Fitting a minibinder to lumazine synthase

The site on bacterial 6,7-dimethyl-8-ribityllumazine synthase poses a problem of mixed chemistry. Its helices and strands present greasy side chains among charged and polar ones, and any polar group a binder covers gives up water and needs a new partner.

Target sequence: MGQTELHFSDLHARASDLRLAVVAGRYNPRVADSLLEGALGALRELGLSEGQVEIFRVPGAFELPLLAKELAQIGSFDAIVCLGAVIRGDTSHFDYVCEGVTQGLMQAMLQTQVPMAFGVLTTEDEAQALARSGRNEHNKGREAALTAVEMALLQQRIRHGKPA

Starting binder: MNFDDIEKIKNPEELEILYYQLFRMYESLADNGASEETKEIILEMLERVFKKLKEVKEEKKKKQ

Folding the sequences together gives this model.
Amino acid sequence: MGQTELHFSDLHARASDLRLAVVAGRYNPRVADSLLEGALGALRELGLSEGQVEIFRVPGAFELPLLAKELAQIGSFDAIVCLGAVIRGDTSHFDYVCEGVTQGLMQAMLQTQVPMAFGVLTTEDEAQALARSGRNEHNKGREAALTAVEMALLQQRIRHGKPA
Amino acid sequence: MNFDDIEKIKNPEELEILYYQLFRMYESLADNGASEETKEIILEMLERVFKKLKEVKEEKKKKQ
Repeated sequence: MGQTELHFSDLHARASDLRLAVVAGRYNPRVADSLLEGALGALRELGLSEGQVEIFRVPGAFELPLLAKELAQIGSFDAIVCLGAVIRGDTSHFDYVCEGVTQGLMQAMLQTQVPMAFGVLTTEDEAQALARSGRNEHNKGREAALTAVEMALLQQRIRHGKPA
Repeated sequence: MNFDDIEKIKNPEELEILYYQLFRMYESLADNGASEETKEIILEMLERVFKKLKEVKEEKKKKQ
């Protein structure tokens, strides 16, 4: 498989017509807020205005699939950015939460066919989570936002064809 | 999770998008130390999407 790379200029040219939902958990707020900031920063760099982005907060990552599915079913969003942090030391149910979020979002995407970008950290400790939510280009919230925009645009091409 | 939803998808480009989405999920889980059982859930889905993509492409060739 060859590498396919979208440049920011390509995404920026088409992102101005998109409407995105960002759903972020509150649990582990130092990490979760940094993921959200990274995602919102990426969307601003792509040229999405505040009116194009709606932010929803939920208690934790386990609550992401239900809200993401409901938002997708409304039909107002071209993609959904899902953000959260699950850190093994914080919960005795780490594996169950991670599996539940993963399966729930996969099922929601299959059933609604709305892109749902996975920006949920599932790490062994807070240090690993902070390393993946820094103020840099490797922030996983930033990466999830970029993926959401890319997939929304690609899906629009498939369903509506390319502009003449 | 219901693999039967994949069988309803007839557009090969939608299957390719789904494959890419699932691969990005797998990368996130692998990078974060998720259990092998959690990663296997996505790998099984990736395999089924790929098989369906191959089937859809072959069906379109036969209709041409």

None of these binders has been made or assayed; structures and outcomes alike are computed. Residues numbered up to 64 are the 64-residue binder's, and all higher numbers are the target's. Each design is compared with the incumbent, the best so far, which changes only when beaten.

Problem: Good or bad for binding: I6->K/I41->T?

Solution: Bad, by prediction. I6 rests on L110, and I41 on Q103 and M106. The mutant cannot be placed reliably, perhaps because both replacements bring polar groups to greasy contacts.

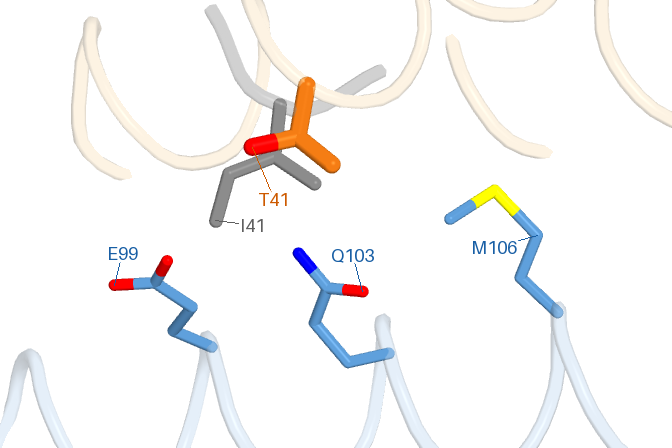
I41->T beside target E99, Q103 and M106, with the old side chain gray, the new orange and the target blue. Here and below, any dashes link polar atoms that lie close in one sampled model; the text goes by what most predictions agree on, which may be fewer bonds.

Problem: Does I6->S/D31->I/A34->L make this a better binder?

Solution: No, a worse one in the model, with no dependable placement. Serine offers L110 less to touch, and isoleucine cannot keep D31's salt bridge to K140. The effect of enlarging A34, which grazes T122, is unclear.

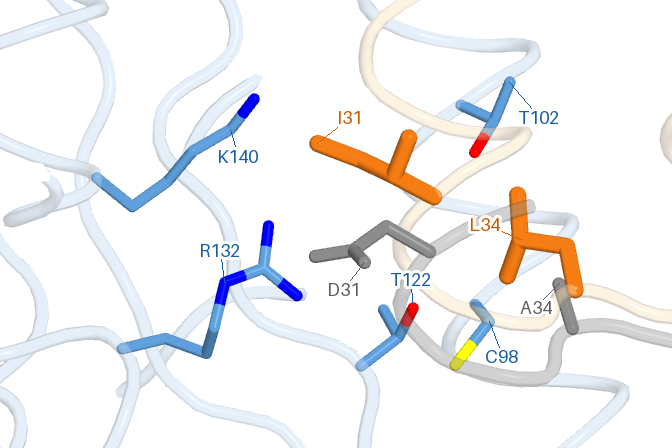
D31->I and A34->L amid target C98, T102, T122, R132 and K140.

Problem: Is S28->A/M45->V deleterious to binding?

Solution: No; it is predicted to be advantageous, and becomes the incumbent. A28 settles against F118, which serine only brushed, and V45 reaches M106 as well as L110. Better nonpolar fit plausibly outweighs the lost salt bridge from E14 to R159.

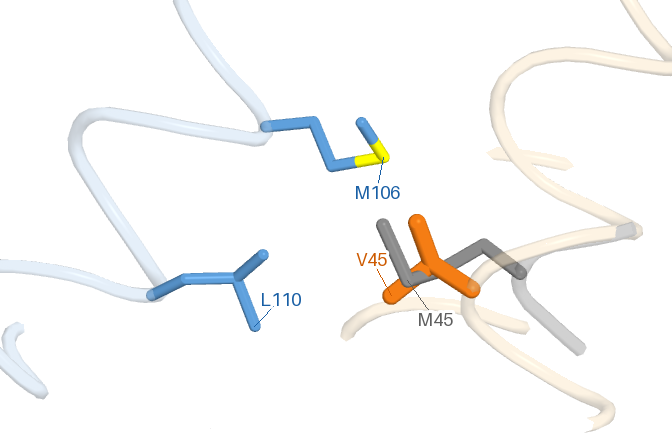
M45->V next to target M106 and L110.

Problem: Good or bad for binding: D5->E/L22->I/D31->L?

Solution: Very bad, the model says, and no convincing complex forms. In the incumbent, D5 touches L110 and Q111, L22 meets M106 and M109, and D31 pairs with K140. Losing that charge pair or branching near the backbone at 22 could be responsible.

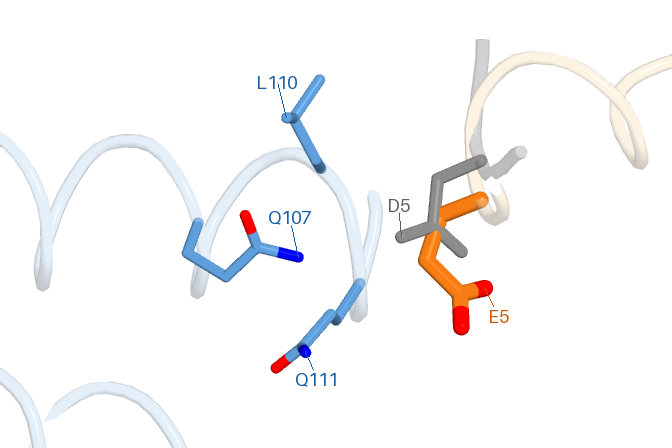
D5->E near target Q107, L110 and Q111.

Problem: Does M1->F/E13->Y/L22->M improve the binder?

Solution: No, predicted binding is worse. F1 extends from M106 to Q107 and L110, Y13 adds K162 to I158, and M22 keeps leucine's partners. D5 loses Q111 and I17 loses L154, but the contacts do not clearly explain the decline.

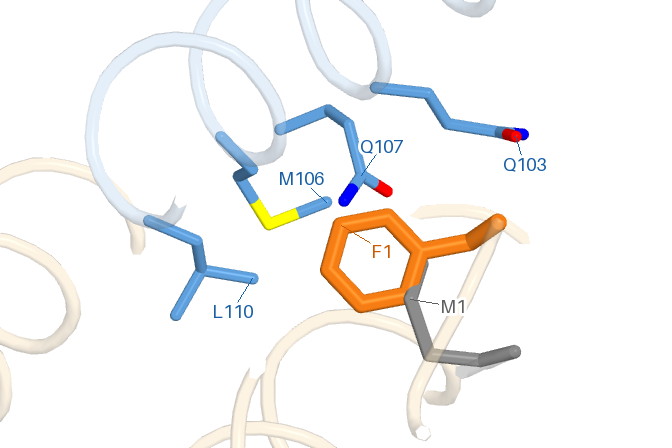
M1->F with target Q103, M106, Q107 and L110.

Problem: Is E14->Q/I42->V deleterious to binding?

Solution: No; it is computed to help, and both mutations are kept. E14 only skimmed I158, whereas Q14 hydrogen-bonds to Q113. Position 42 trades T102 for M106, a natural partner for valine. Either change could supply the gain.

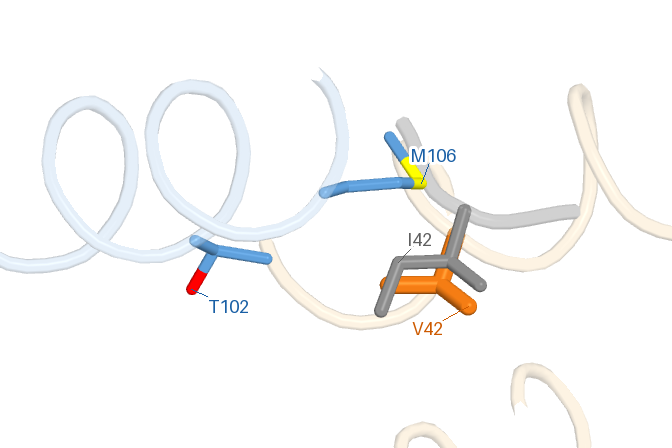
I42->V beside target T102 and M106.

Problem: Good or bad for binding: L29->F/F50->L?

Solution: Very bad, as predicted. F29 touches T102 and F118 just as leucine did, and position 50 has no lasting target contact either way. The contacts leave this unexplained; crowding at 29 or disturbed packing within the binder is possible.

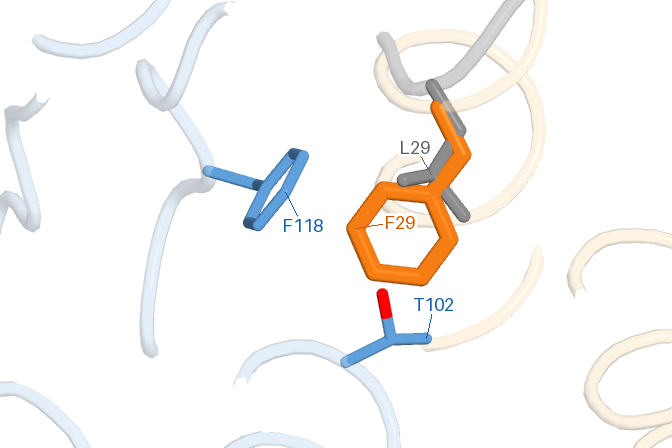
L29->F against target T102 and F118.

Problem: Does R24->Q/V42->Y/V45->G make a better binder?

Solution: No, a worse one by prediction. Q24 still touches T147 but loses arginine's hydrogen bond to it and the salt bridge to E150. G45 nearly lets go of M106, and glycine tends to weaken helices. Y42's new hydrogen bond to the T102 backbone apparently cannot compensate.

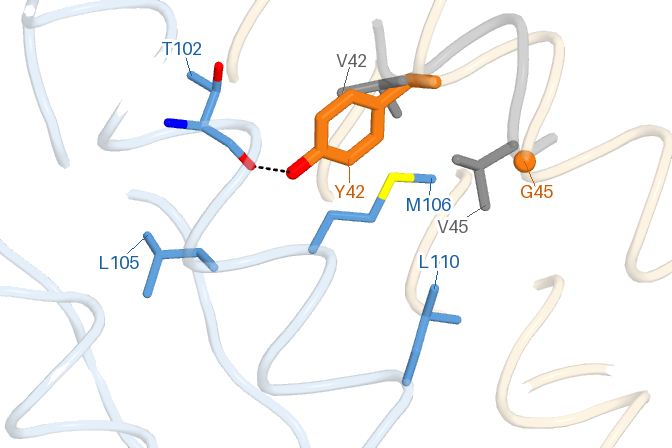
V42->Y and V45->G near target T102, L105, M106 and L110.

Problem: Is Y19->K/L22->R/V45->T deleterious to binding?

Solution: Yes, severely so in the model, which finds no trustworthy arrangement. Y19 has no regular target partner, but L22 and V45 both cover M106. A charge and a hydroxyl probably suit that nonpolar patch poorly.

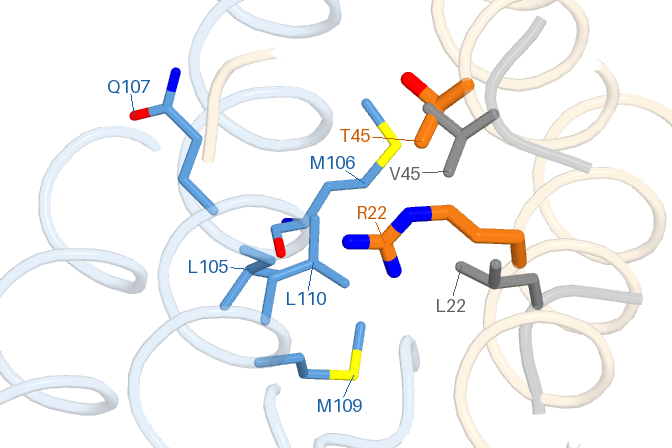
L22->R and V45->T around target M106, M109 and L110.

Problem: Good or bad for binding: Y20->A/N32->A?

Solution: Very bad, according to the prediction. Y20 hydrogen-bonds to E150 and lies on M151 and L154; alanine scarcely reaches M151. N32 hydrogen-bonds to the backbone of V120 and, through its own backbone, to T122; A32 merely touches L121. R24 also loses its hydrogen bond to T147, so several polar anchors go together.

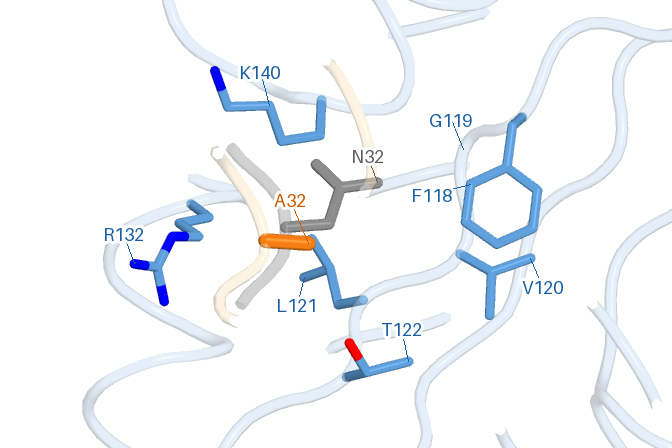
N32->A beside target F118, V120, L121 and T122.

Problem: Does R24->E/L29->Y improve the binder?

Solution: No, it is modelled as far worse. E24 loses the bonds to T147 and E150 and brings negative charge to an acidic neighborhood. Y29 gains a hydrogen bond to T102, yet this is another losing design with a ring at 29.

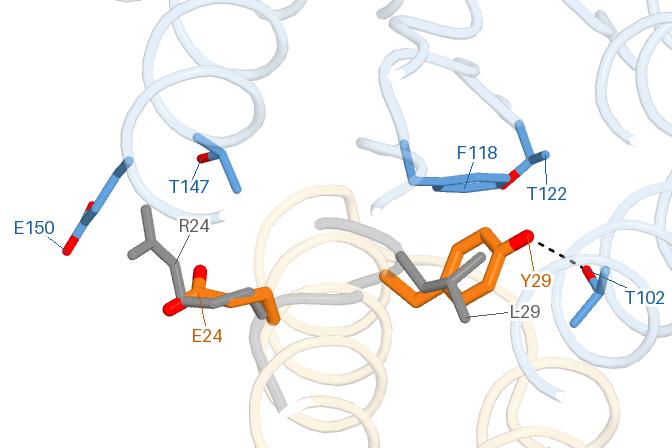
L29->Y and R24->E with target T102, F118, T147 and E150.

Problem: Is I17->F/Q21->A/M25->F deleterious to binding?

Solution: No; it is predicted to be beneficial and takes over as incumbent. F17 adds P115, M151 and Q155 to isoleucine's L154 and I158. F25 adds T102, L105 and M109 to methionine's M106 and F118. A21 withdraws from M109 and M151, perhaps making room for rings that suit these broad greasy patches. D31's salt bridge to K140 disappears.

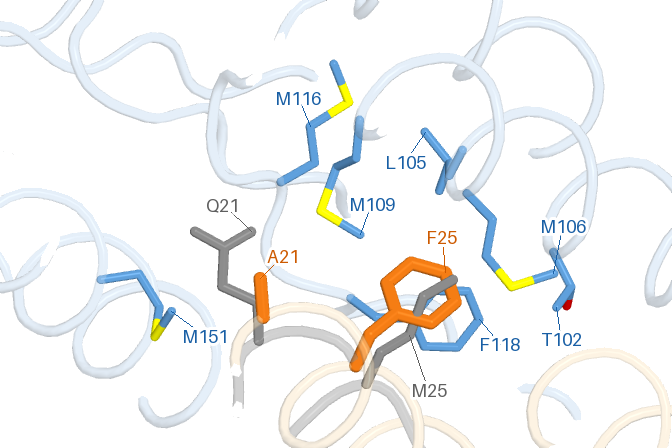
M25->F and Q21->A among target L105, M106, M109, F118 and M151.

Problem: Good or bad for binding: L22->R/L29->Q/V45->E?

Solution: Very bad, by computation, and the binder shifts on the target. R22 lies against M106 and L110, E45 loses hold of M106, and Q29 keeps leucine's partners. The charges at the greasy patch are the likelier culprits.

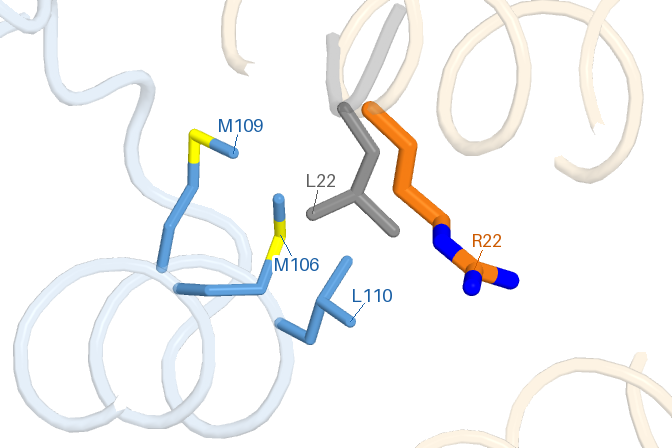
L22->R near target M106, M109 and L110.

Problem: Does L29->Q/A34->M/T38->I make a better binder?

Solution: Yes, the model says it does, and all three are carried forward. Q29 now hydrogen-bonds to T102 while touching F118, so glutamine is acceptable here in this company. M34 keeps the backbone hydrogen bond to T122 and adds packing against it, C98 and F118. I38 spreads from T102 to C98 and E99. The larger nonpolar side chains plausibly fill spare room.

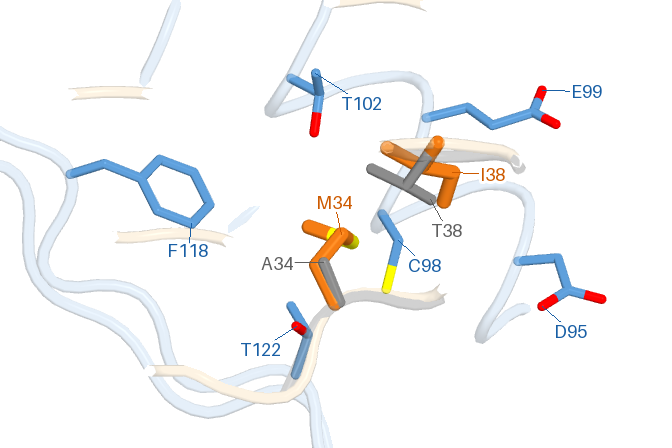
T38->I and A34->M beside target C98, E99, T102, F118 and T122.

Problem: Is F17->L/R24->G deleterious to binding?

Solution: Yes, strongly by prediction, and the binder's position becomes uncertain. Leucine offers less surface than the ring spanning P115, M151 and I158, while glycine cannot reach T147 or E150. Either loss could matter.

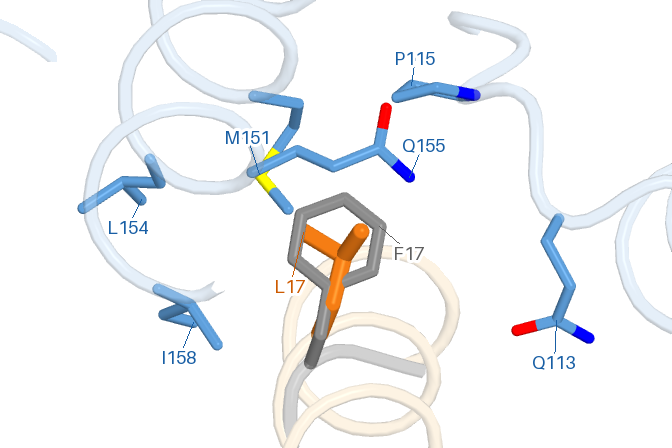
F17->L facing target P115, M151, L154, Q155 and I158.

Problem: Good or bad for binding: N2->D/L22->I/E55->K?

Solution: Very bad in the model. D2 gains a backbone hydrogen bond to Q107, and position 55 stays off the interface. I22 touches L110 instead of M106, and N32 loses its bond to the F118 backbone. Both designs with I22 fare very poorly, hinting at a shape mismatch, though neither isolates it.

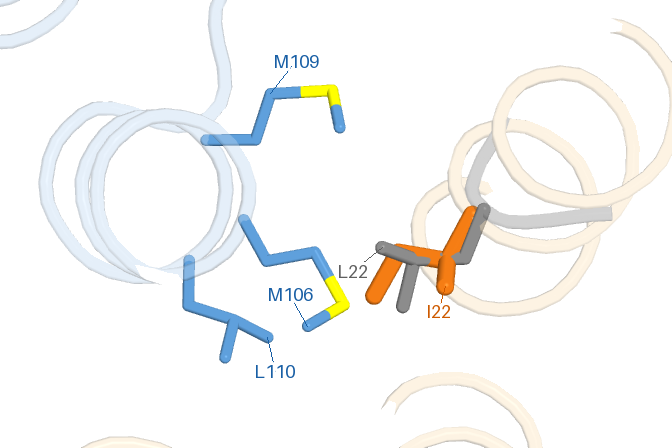
L22->I near target M106, M109 and L110.

Problem: Does R24->L/F25->Y improve the binder?

Solution: No, it is expected to bind worse. L24 touches T147 and M151 but forfeits arginine's polar bonds, a loss common to every replacement tried there. Y25 keeps phenylalanine's contacts and hydrogen-bonds to the T102 backbone, which may not repay burying a hydroxyl.

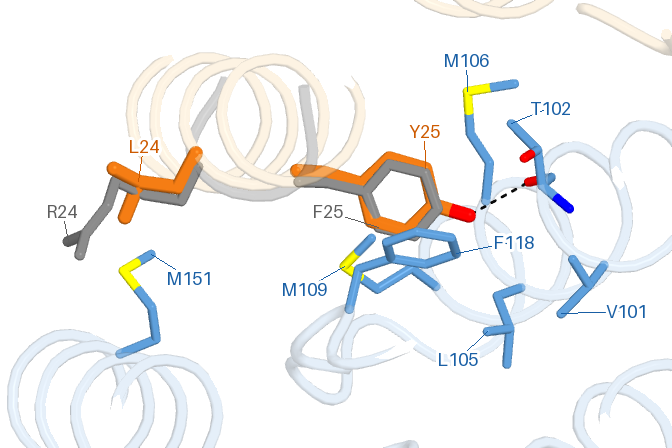
F25->Y and R24->L with target T102, L105, M106, M109, F118 and M151.

The best design overall combines S28->A/M45->V, E14->Q/I42->V, I17->F/Q21->A/M25->F and L29->Q/A34->M/T38->I. It is predicted to bind far better than the start, with a confidently modelled interface.

Final binder: MNFDDIEKIKNPEQLEFLYYALFRFYEAQADNGMSEEIKEIVLEVLERVFKKLKEVKEEKKKKQ

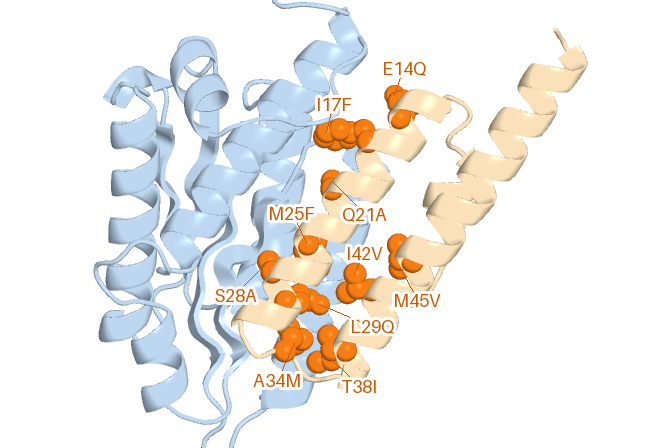
The final complex, with the target pale blue, the binder pale orange and side chains that differ from the start as orange spheres.

What does this target want? Mutations come in groups, so single positions are judged by inference. The predictions favor phenylalanine at binder position 17, over P115, M151, L154 and I158, and at 25, over L105, M106, M109 and F118, with a small residue at 21. They favor aliphatic side chains on M106 (L22, V42, V45), on L110 (I6) and around C98 and F118 (A28, M34, I38).

They also favor well-matched polar groups: R24 for T147 and E150, Y20 for E150, Q29 for T102, and N32 for the target's strand backbone. They discourage charges or hydroxyls at 22 and 45, isoleucine at 22, rings at 29, trimming Y20 and N32 to alanine, and any added contact bought by giving up R24.